Scientist: The starting design is an antibody Fv against an HTH arsR-type domain-containing protein from unclassified Candidatus Izimaplasma.

Target: MKDLTALFKVLSDETRIRIINLLSKKSLCVCELVEILELSQPKISKHIAKLREIDIVDTKRDEQFIYYSIKTNNHLYLQLLTTIFTSITDNEVLNDDLKKLDAKNTFKCSGGLL

Starting design: VH: QVQLQESGPGLVAPSQSLSITCTVSGFSLSGLIINWVRQPPGKGLEWLGMIQPGGKIYYNSALKSRLSISKDNSKSQVFLKMNSLHTDDTARYYCARSDITNVFYWGQGTTLTVSS VL: DIVLTQSPASLSASVGETVTITCRASGNIRSDLAWYQQKQGKSPQLLVYSADSLLDGVPSRFSGSGSGTQYSLKINSLQPEDFGSYYCQHYDYLPSTFGGGTKLEIK

Computed backbone of the complex, before any changes:
Amino acid sequence: MKDLTALFKVLSDETRIRIINLLSKKSLCVCELVEILELSQPKISKHIAKLREIDIVDTKRDEQFIYYSIKTNNHLYLQLLTTIFTSITDNEVLNDDLKKLDAKNTFKCSGGLL
Amino acid sequence: QVQLQESGPGLVAPSQSLSITCTVSGFSLSGLIINWVRQPPGKGLEWLGMIQPGGKIYYNSALKSRLSISKDNSKSQVFLKMNSLHTDDTARYYCARSDITNVFYWGQGTTLTVSS
Amino acid sequence: DIVLTQSPASLSASVGETVTITCRASGNIRSDLAWYQQKQGKSPQLLVYSADSLLDGVPSRFSGSGSGTQYSLKINSLQPEDFGSYYCQHYDYLPSTFGGGTKLEIK
Repeated sequence: MKDLTALFKVLSDETRIRIINLLSKKSLCVCELVEILELSQPKISKHIAKLREIDIVDTKRDEQFIYYSIKTNNHLYLQLLTTIFTSITDNEVLNDDLKKLDAKNTFKCSGGLL
Repeated sequence: QVQLQESGPGLVAPSQSLSITCTVSGFSLSGLIINWVRQPPGKGLEWLGMIQPGGKIYYNSALKSRLSISKDNSKSQVFLKMNSLHTDDTARYYCARSDITNVFYWGQGTTLTVSS
Repeated sequence: DIVLTQSPASLSASVGETVTITCRASGNIRSDLAWYQQKQGKSPQLLVYSADSLLDGVPSRFSGSGSGTQYSLKINSLQPEDFGSYYCQHYDYLPSTFGGGTKLEIK
């Protein structure tokens, strides 16, 4: 029961939905998320910390950059997240986020809070 | 557990068309990403394309003109169709599911031989 | 498109040896890399995802490592059941592509 309610609490936030949607397409650093979401880095980092706390986002380090990606061993989380984030087609905010991701193939991550 | 079973004609003549069916069980097809991959005898793996739960389809650009992917959620089936077959299309054809992490979990595959 | 170059293309080793297979990407794939084992006549089976995350049920003698453009699969204390072909796959963006494979033969 606790794991189930934790997922729904995380998904009840617009910013975290936008982050998961972007990470479902590509592993990203915090500076790329800042640029696409147009939110402050401390705000985004706080949301990422919540996603990591319930084990749906993980980190990989590459030289001086940290990349965030969707990663979980929870089968139910995988099924729910897959269904949600590959079935949404008509949400303007999420579609605009993906357009910004597609338009910016390469960001220069300048060493944000990694 | 999600299970994937491919079925197809086995043997087809050159210039004909192919239809291979992937039957999905253990989970709703409407929630799965399904990929098609082939492997010629003794060779490596070639991604052919995929269909997402929302219906968006992506193709390998080198083969796009000959490929068609579709699905029927009510029958839990995904279809790969390929036109203008060559002997070089002889391969084992796999469907593979992926999830939001984008790694593949493979069906058993079905062998297609293109021979006159 | 990202090209994955595996080396070696084939490898012979004795039971009990440790081997390493490498996968080099033509661009940064941000650790979005999986390793598959394919025994003759069988479908590929996932071993490692996210470069270094071992799938549950895979023996701990398998390990993945790497970042950026350089990745490796290491098999400690080779067992007879480990022979077959190994493939890396990236999934950082479409199209997802595979390495050319490494055939592992046990002496």

How does it sit?

Colleague: The heavy-chain loops lie along the target helix bearing Gln79, Thr82 and Thr86. The light-chain loops meet target Lys26, Ser27, Glu32 and the region from Lys60 to Asn73. All structures and binding effects here are computed, with no experimental measurement behind them. Numbering runs sequentially along each chain, and the baseline is the best design so far.

Scientist: What about light-chain Arg30Asn? This CDR-L1 arginine forms a salt bridge with target Glu32, hydrogen-bonds to the Ser27 backbone and rests against Ser27 and Tyr67, though it lies near positively charged Lys26.

Colleague: The predicted effect is strongly negative, and no reliable pose emerges. Short, neutral asparagine probably cannot replace arginine's reach and charge.

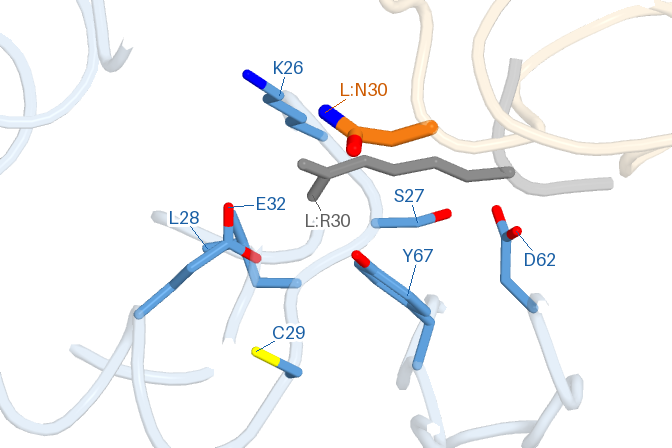
Light-chain Arg30Asn near target Ser27, Glu32 and Tyr67, with the old side chain gray, the new one orange and target residues blue. Throughout, dashed lines are the polar contacts of just the one model drawn; the description keeps to bonds found in a majority of the models.

Scientist: And heavy-chain Pro53Arg + light-chain Ser53Leu? The CDR-H2 proline touches target Thr86, and the CDR-L2 serine hydrogen-bonds to target Lys71.

Colleague: This mutant is a much poorer predicted binder, with no dependable placement. Leucine lacks the hydroxyl, and arginine may disturb the heavy-chain loop, but their effects cannot be separated.

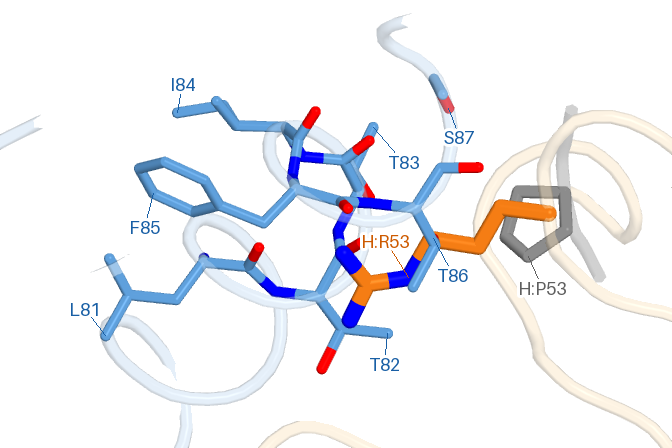
Heavy-chain Pro53Arg laid onto the earlier pose, near target Thr82 and Thr86.

Scientist: Take heavy-chain Ser30Gly + light-chain Tyr49Phe. The serine grazes target Ser87, while the framework tyrosine lies against target Lys71 and hydrogen-bonds to Asn73.

Colleague: The calculation disfavors the pair. Neither new residue keeps a stable contact, and heavy-chain Thr101 leaves target Ile70. The missing tyrosine hydroxyl is a plausible cause, though glycine may contribute.

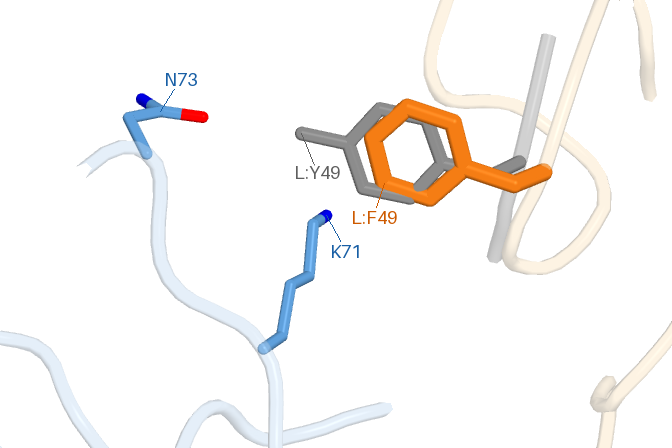
Light-chain Tyr49Phe beside target Lys71 and Asn73.

Scientist: How about heavy-chain Pro53Leu + light-chain Asp32Gln? The proline meets target Thr86, and the aspartate hydrogen-bonds to target Ser27.

Colleague: The predicted effect is negative. Leucine reaches target Thr82 as well as Thr86, but glutamine only touches Ser27. Light-chain Ser31 gains hydrogen bonding to target Asp62, while light-chain Ser53 loses its bond to Lys71. The new contacts apparently fail to repay the lost ones.

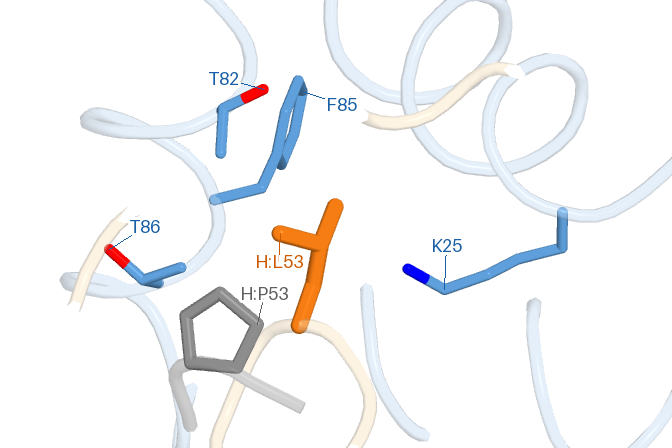
Heavy-chain Pro53Leu near target Thr82 and Thr86, with the old binder laid onto the new pose.

Scientist: What does light-chain Pro95Leu do? That CDR-L3 proline has no lasting target contact.

Colleague: It gives a better predicted binder and becomes the baseline. Leucine makes no lasting contact either, but light-chain Tyr93 now settles against target Lys25 and Leu101. Removing proline may let the loop adjust, although light-chain Asp92 loses its salt bridge to target Lys26 and heavy-chain Thr101 eases off Ile70.

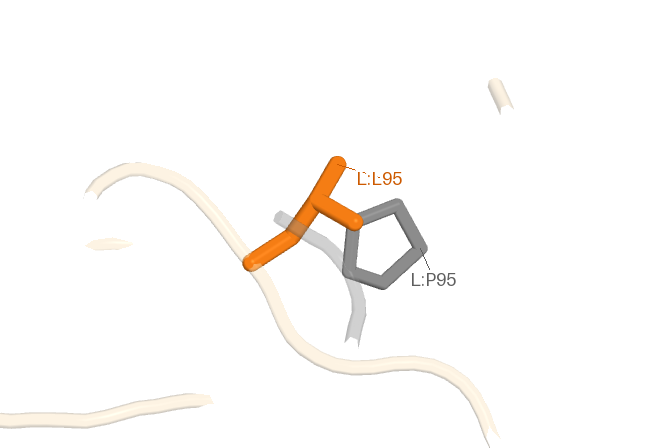
Light-chain Pro95Leu, with no target residue close enough to draw.

Scientist: And heavy-chain Thr101Asp + light-chain Asp52Thr? The threonine skims target Ile70 and Leu78, and the aspartate forms a salt bridge with target Lys60.

Colleague: This is disfavored by the calculation. The salt bridge disappears, and the new aspartate sits against hydrophobic target Leu78. Either could outweigh the backbone hydrogen bonds gained elsewhere.

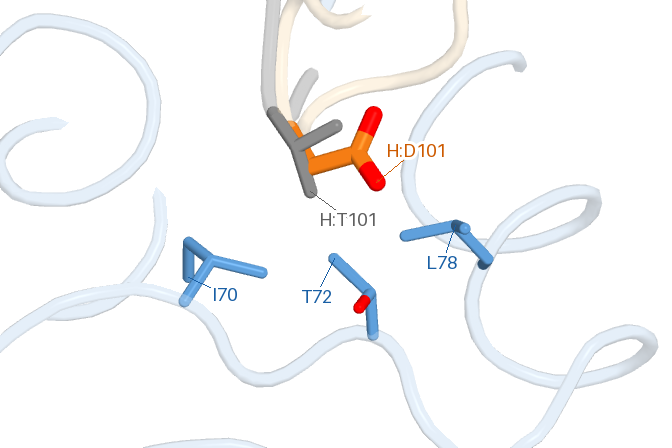
Heavy-chain Thr101Asp near target Ile70, Thr72 and Leu78.

Scientist: What about light-chain Arg30Tyr, replacing the arginine that engages target Ser27, Glu32 and Tyr67?

Colleague: It is a far poorer predicted binder. Tyrosine keeps only the contact with target Tyr67. Together with the asparagine result, this suggests that neither polarity nor bulk substitutes for arginine's charge and hydrogen bonding.

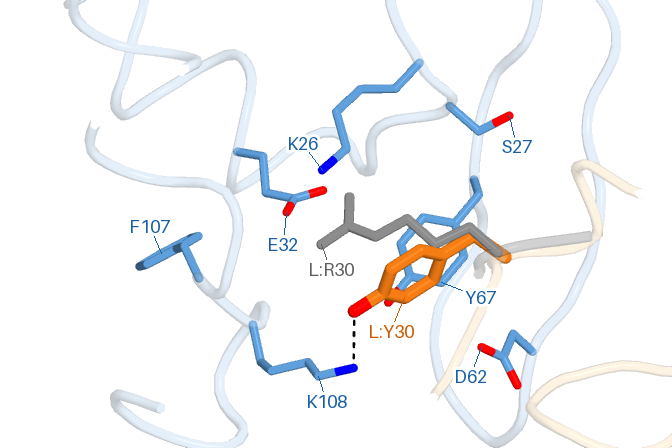
Light-chain Arg30Tyr near target Ser27, Glu32 and Tyr67.

Scientist: Consider heavy-chain Ile33Val + light-chain Ser31Ala. They touch target Thr86 and Lys60, respectively.

Colleague: The predicted effect is about neutral, so the baseline stays. Both smaller residues keep those contacts, which may explain the tolerance, though heavy-chain Gly54 loses its backbone bond to target Thr86.

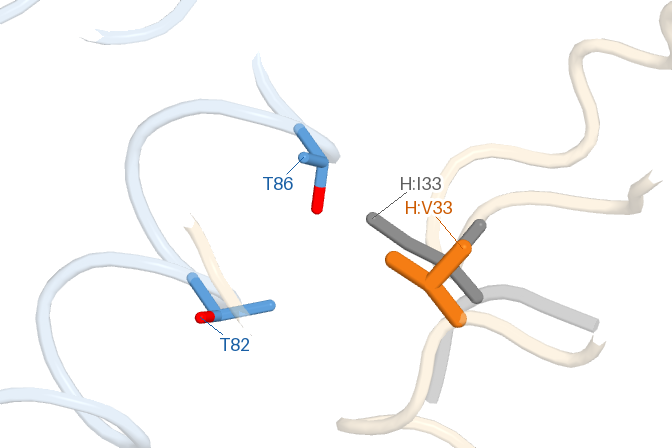
Heavy-chain Ile33Val beside target Thr82 and Thr86.

Scientist: And heavy-chain Gln52Glu + light-chain Ser31Phe? The glutamine brushes target Thr86, and the serine rests on target Lys60.

Colleague: The calculation favors this mutant, making it the baseline. Phenylalanine spreads across target Lys60, Arg61, Asp62 and Tyr67, while glutamate sits more firmly on Thr86. The ring plausibly covers surface that serine leaves open, but neither mutation is assessed alone.

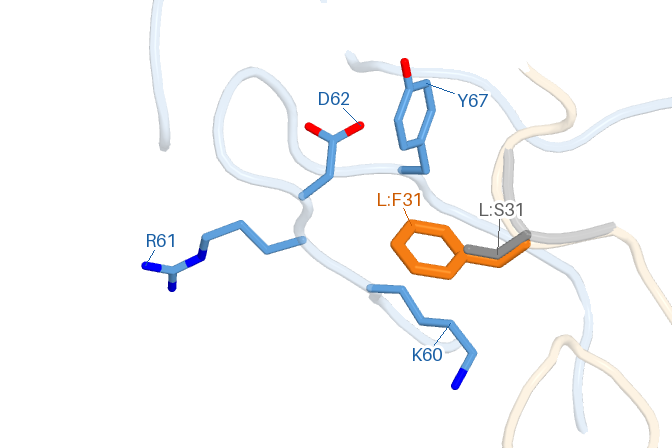
Light-chain Ser31Phe with target Lys60, Arg61, Asp62 and Tyr67.

Scientist: How does heavy-chain Pro53Lys + Gly54Asp fare? Proline contacts target Thr86, and glycine makes a backbone-to-backbone hydrogen bond with it.

Colleague: It is a poorer predicted binder. Lysine reaches target Thr86 and Thr89, but aspartate loses the bond, and heavy-chain Ile33 and Glu52 come off Thr86. The loop's fit may depend on proline, though every replacement of it comes with another mutation.

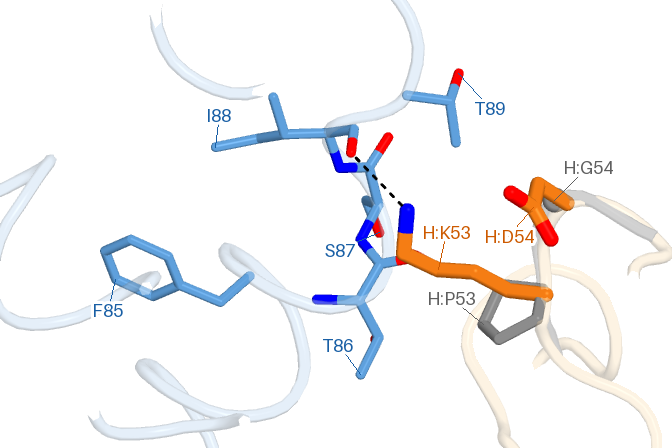
Heavy-chain Pro53Lys + Gly54Asp near target Thr86 and Thr89, with the old binder laid onto the new pose.

Scientist: What about heavy-chain Asn102Gly + light-chain Tyr93Met? The asparagine is only just in touch with target Ser24. The tyrosine lies against target Lys25 and Leu101, with a backbone bond to Lys25.

Colleague: The predicted effect is positive, and this becomes the baseline. Methionine preserves tyrosine's contacts, and glycine makes no stable ones. Light-chain Asp92 regains its salt bridge to target Lys26, light-chain Arg30 no longer crowds that lysine, and heavy-chain Ile100 trades target Phe85 for Ile70. Either mutation may allow this resettling.

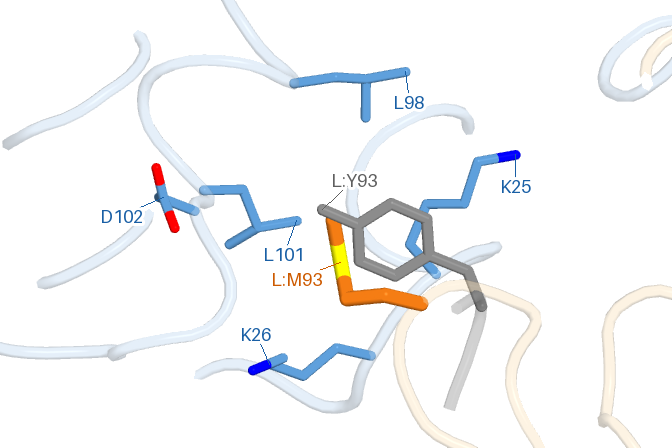
Light-chain Tyr93Met near target Lys25, Lys26 and Leu101.

Scientist: And light-chain Leu94Ile, where leucine leans on target Lys25?

Colleague: It is disfavored by the calculation. Isoleucine loses that contact, the light-chain Asp92 salt bridge breaks, and light-chain Arg30 again approaches target Lys26. Branching nearer the backbone may shift CDR-L3.

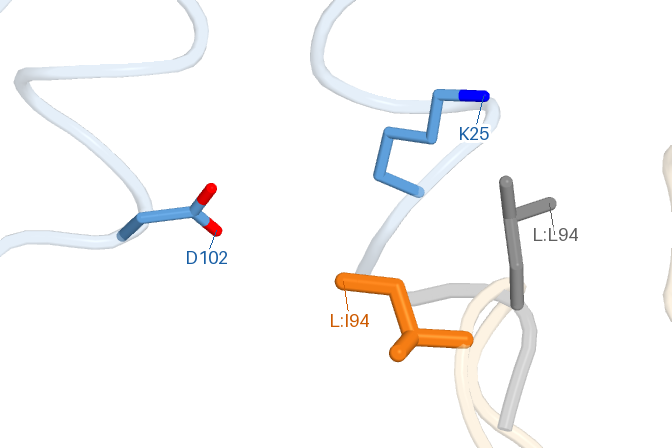
Light-chain Leu94Ile near target Lys25 and Asp102.

Scientist: Take heavy-chain Ile100Asn + light-chain Arg30Ile. The CDR-H3 isoleucine nestles among target Ser24, Ile70, Leu81 and Thr82, with a backbone hydrogen bond to Thr82. The arginine engages target Ser27, Glu32 and Tyr67.

Colleague: The predicted effect is sharply negative, and the pose becomes uncertain. Asparagine should suit that largely hydrophobic patch poorly, but losing arginine could explain the result by itself.

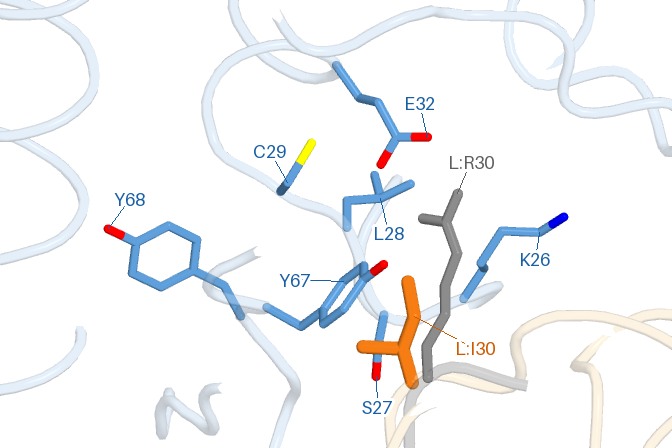
Light-chain Arg30Ile laid onto the earlier pose, near target Ser27, Glu32 and Tyr67.

Scientist: How about heavy-chain Gly54Asn + light-chain Ser53Thr? The old residues hydrogen-bond to target Thr86 and Lys71, respectively.

Colleague: Predicted binding is essentially unchanged, and the baseline stays. Both bonds survive. Asparagine adds hydrogen bonding to target Thr86 and touches Ser87 and Thr89, while threonine takes over light-chain Tyr49's contact with target Lys71. The contacts don't explain why no gain follows.

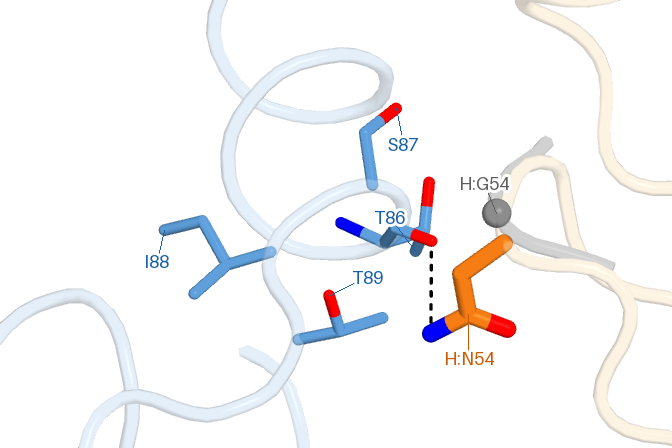
Heavy-chain Gly54Asn with target Thr86, Ser87 and Thr89.

Scientist: And heavy-chain Ile100Leu, at the position touching target Ser24, Ile70, Leu81 and Thr82?

Colleague: The calculation finds little difference, so it is not carried forward. Leucine loses target Ile70 but keeps the rest, and heavy-chain Thr101 picks up target Leu78. A similar hydrophobic side chain seems sufficient.

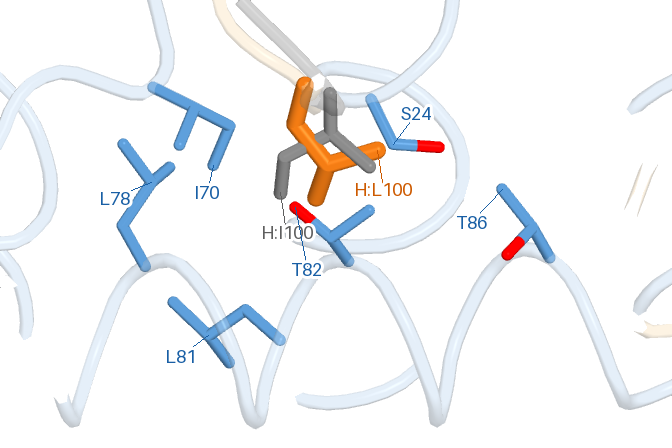
Heavy-chain Ile100Leu among target Ser24, Ile70, Leu81 and Thr82.

Scientist: Which design is best overall?

Colleague: The one with heavy-chain Gln52Glu + Asn102Gly and light-chain Ser31Phe + Tyr93Met + Pro95Leu. It is a far better predicted binder than the start, with a confidently modelled interface.

Final design: VH: QVQLQESGPGLVAPSQSLSITCTVSGFSLSGLIINWVRQPPGKGLEWLGMIEPGGKIYYNSALKSRLSISKDNSKSQVFLKMNSLHTDDTARYYCARSDITGVFYWGQGTTLTVSS VL: DIVLTQSPASLSASVGETVTITCRASGNIRFDLAWYQQKQGKSPQLLVYSADSLLDGVPSRFSGSGSGTQYSLKINSLQPEDFGSYYCQHYDMLLSTFGGGTKLEIK

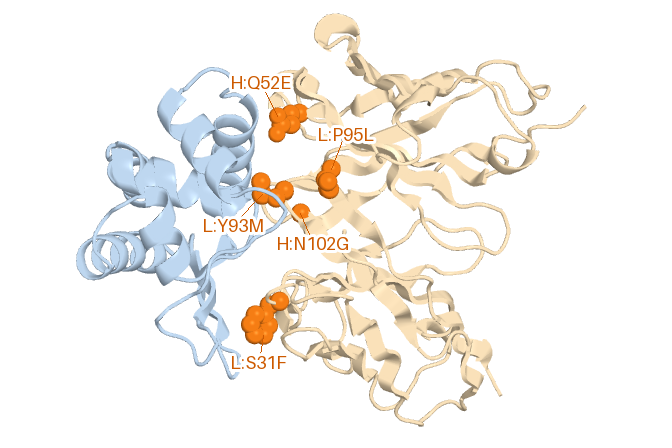
The final complex, with the target pale blue, the binder pale orange and side chains that differ from the start as orange spheres.

Scientist: What does this target want from a binder?

Colleague: Most clearly, the predictions favor light-chain Arg30 facing target Glu32 and Ser27. They also favor leucine at light-chain 94, against target Lys25, and at 95, where it seems to act indirectly. Heavy-chain 100 accepts isoleucine or leucine beside target Leu81 and Thr82.

With less certainty, since the evidence comes from paired mutations, they favor an aromatic ring at light-chain 31, light-chain aspartates at 52 and 92 facing target Lys60 and Lys26, and hydrogen-bonding groups at light-chain 32, 49 and 53. Heavy-chain Pro53 and a backbone bond from position 54 appear to suit target Thr86.

The predictions argue against replacing light-chain Arg30, removing those polar partners or putting charge against target Leu78, and extra contacts alone do not ensure a better predicted binder.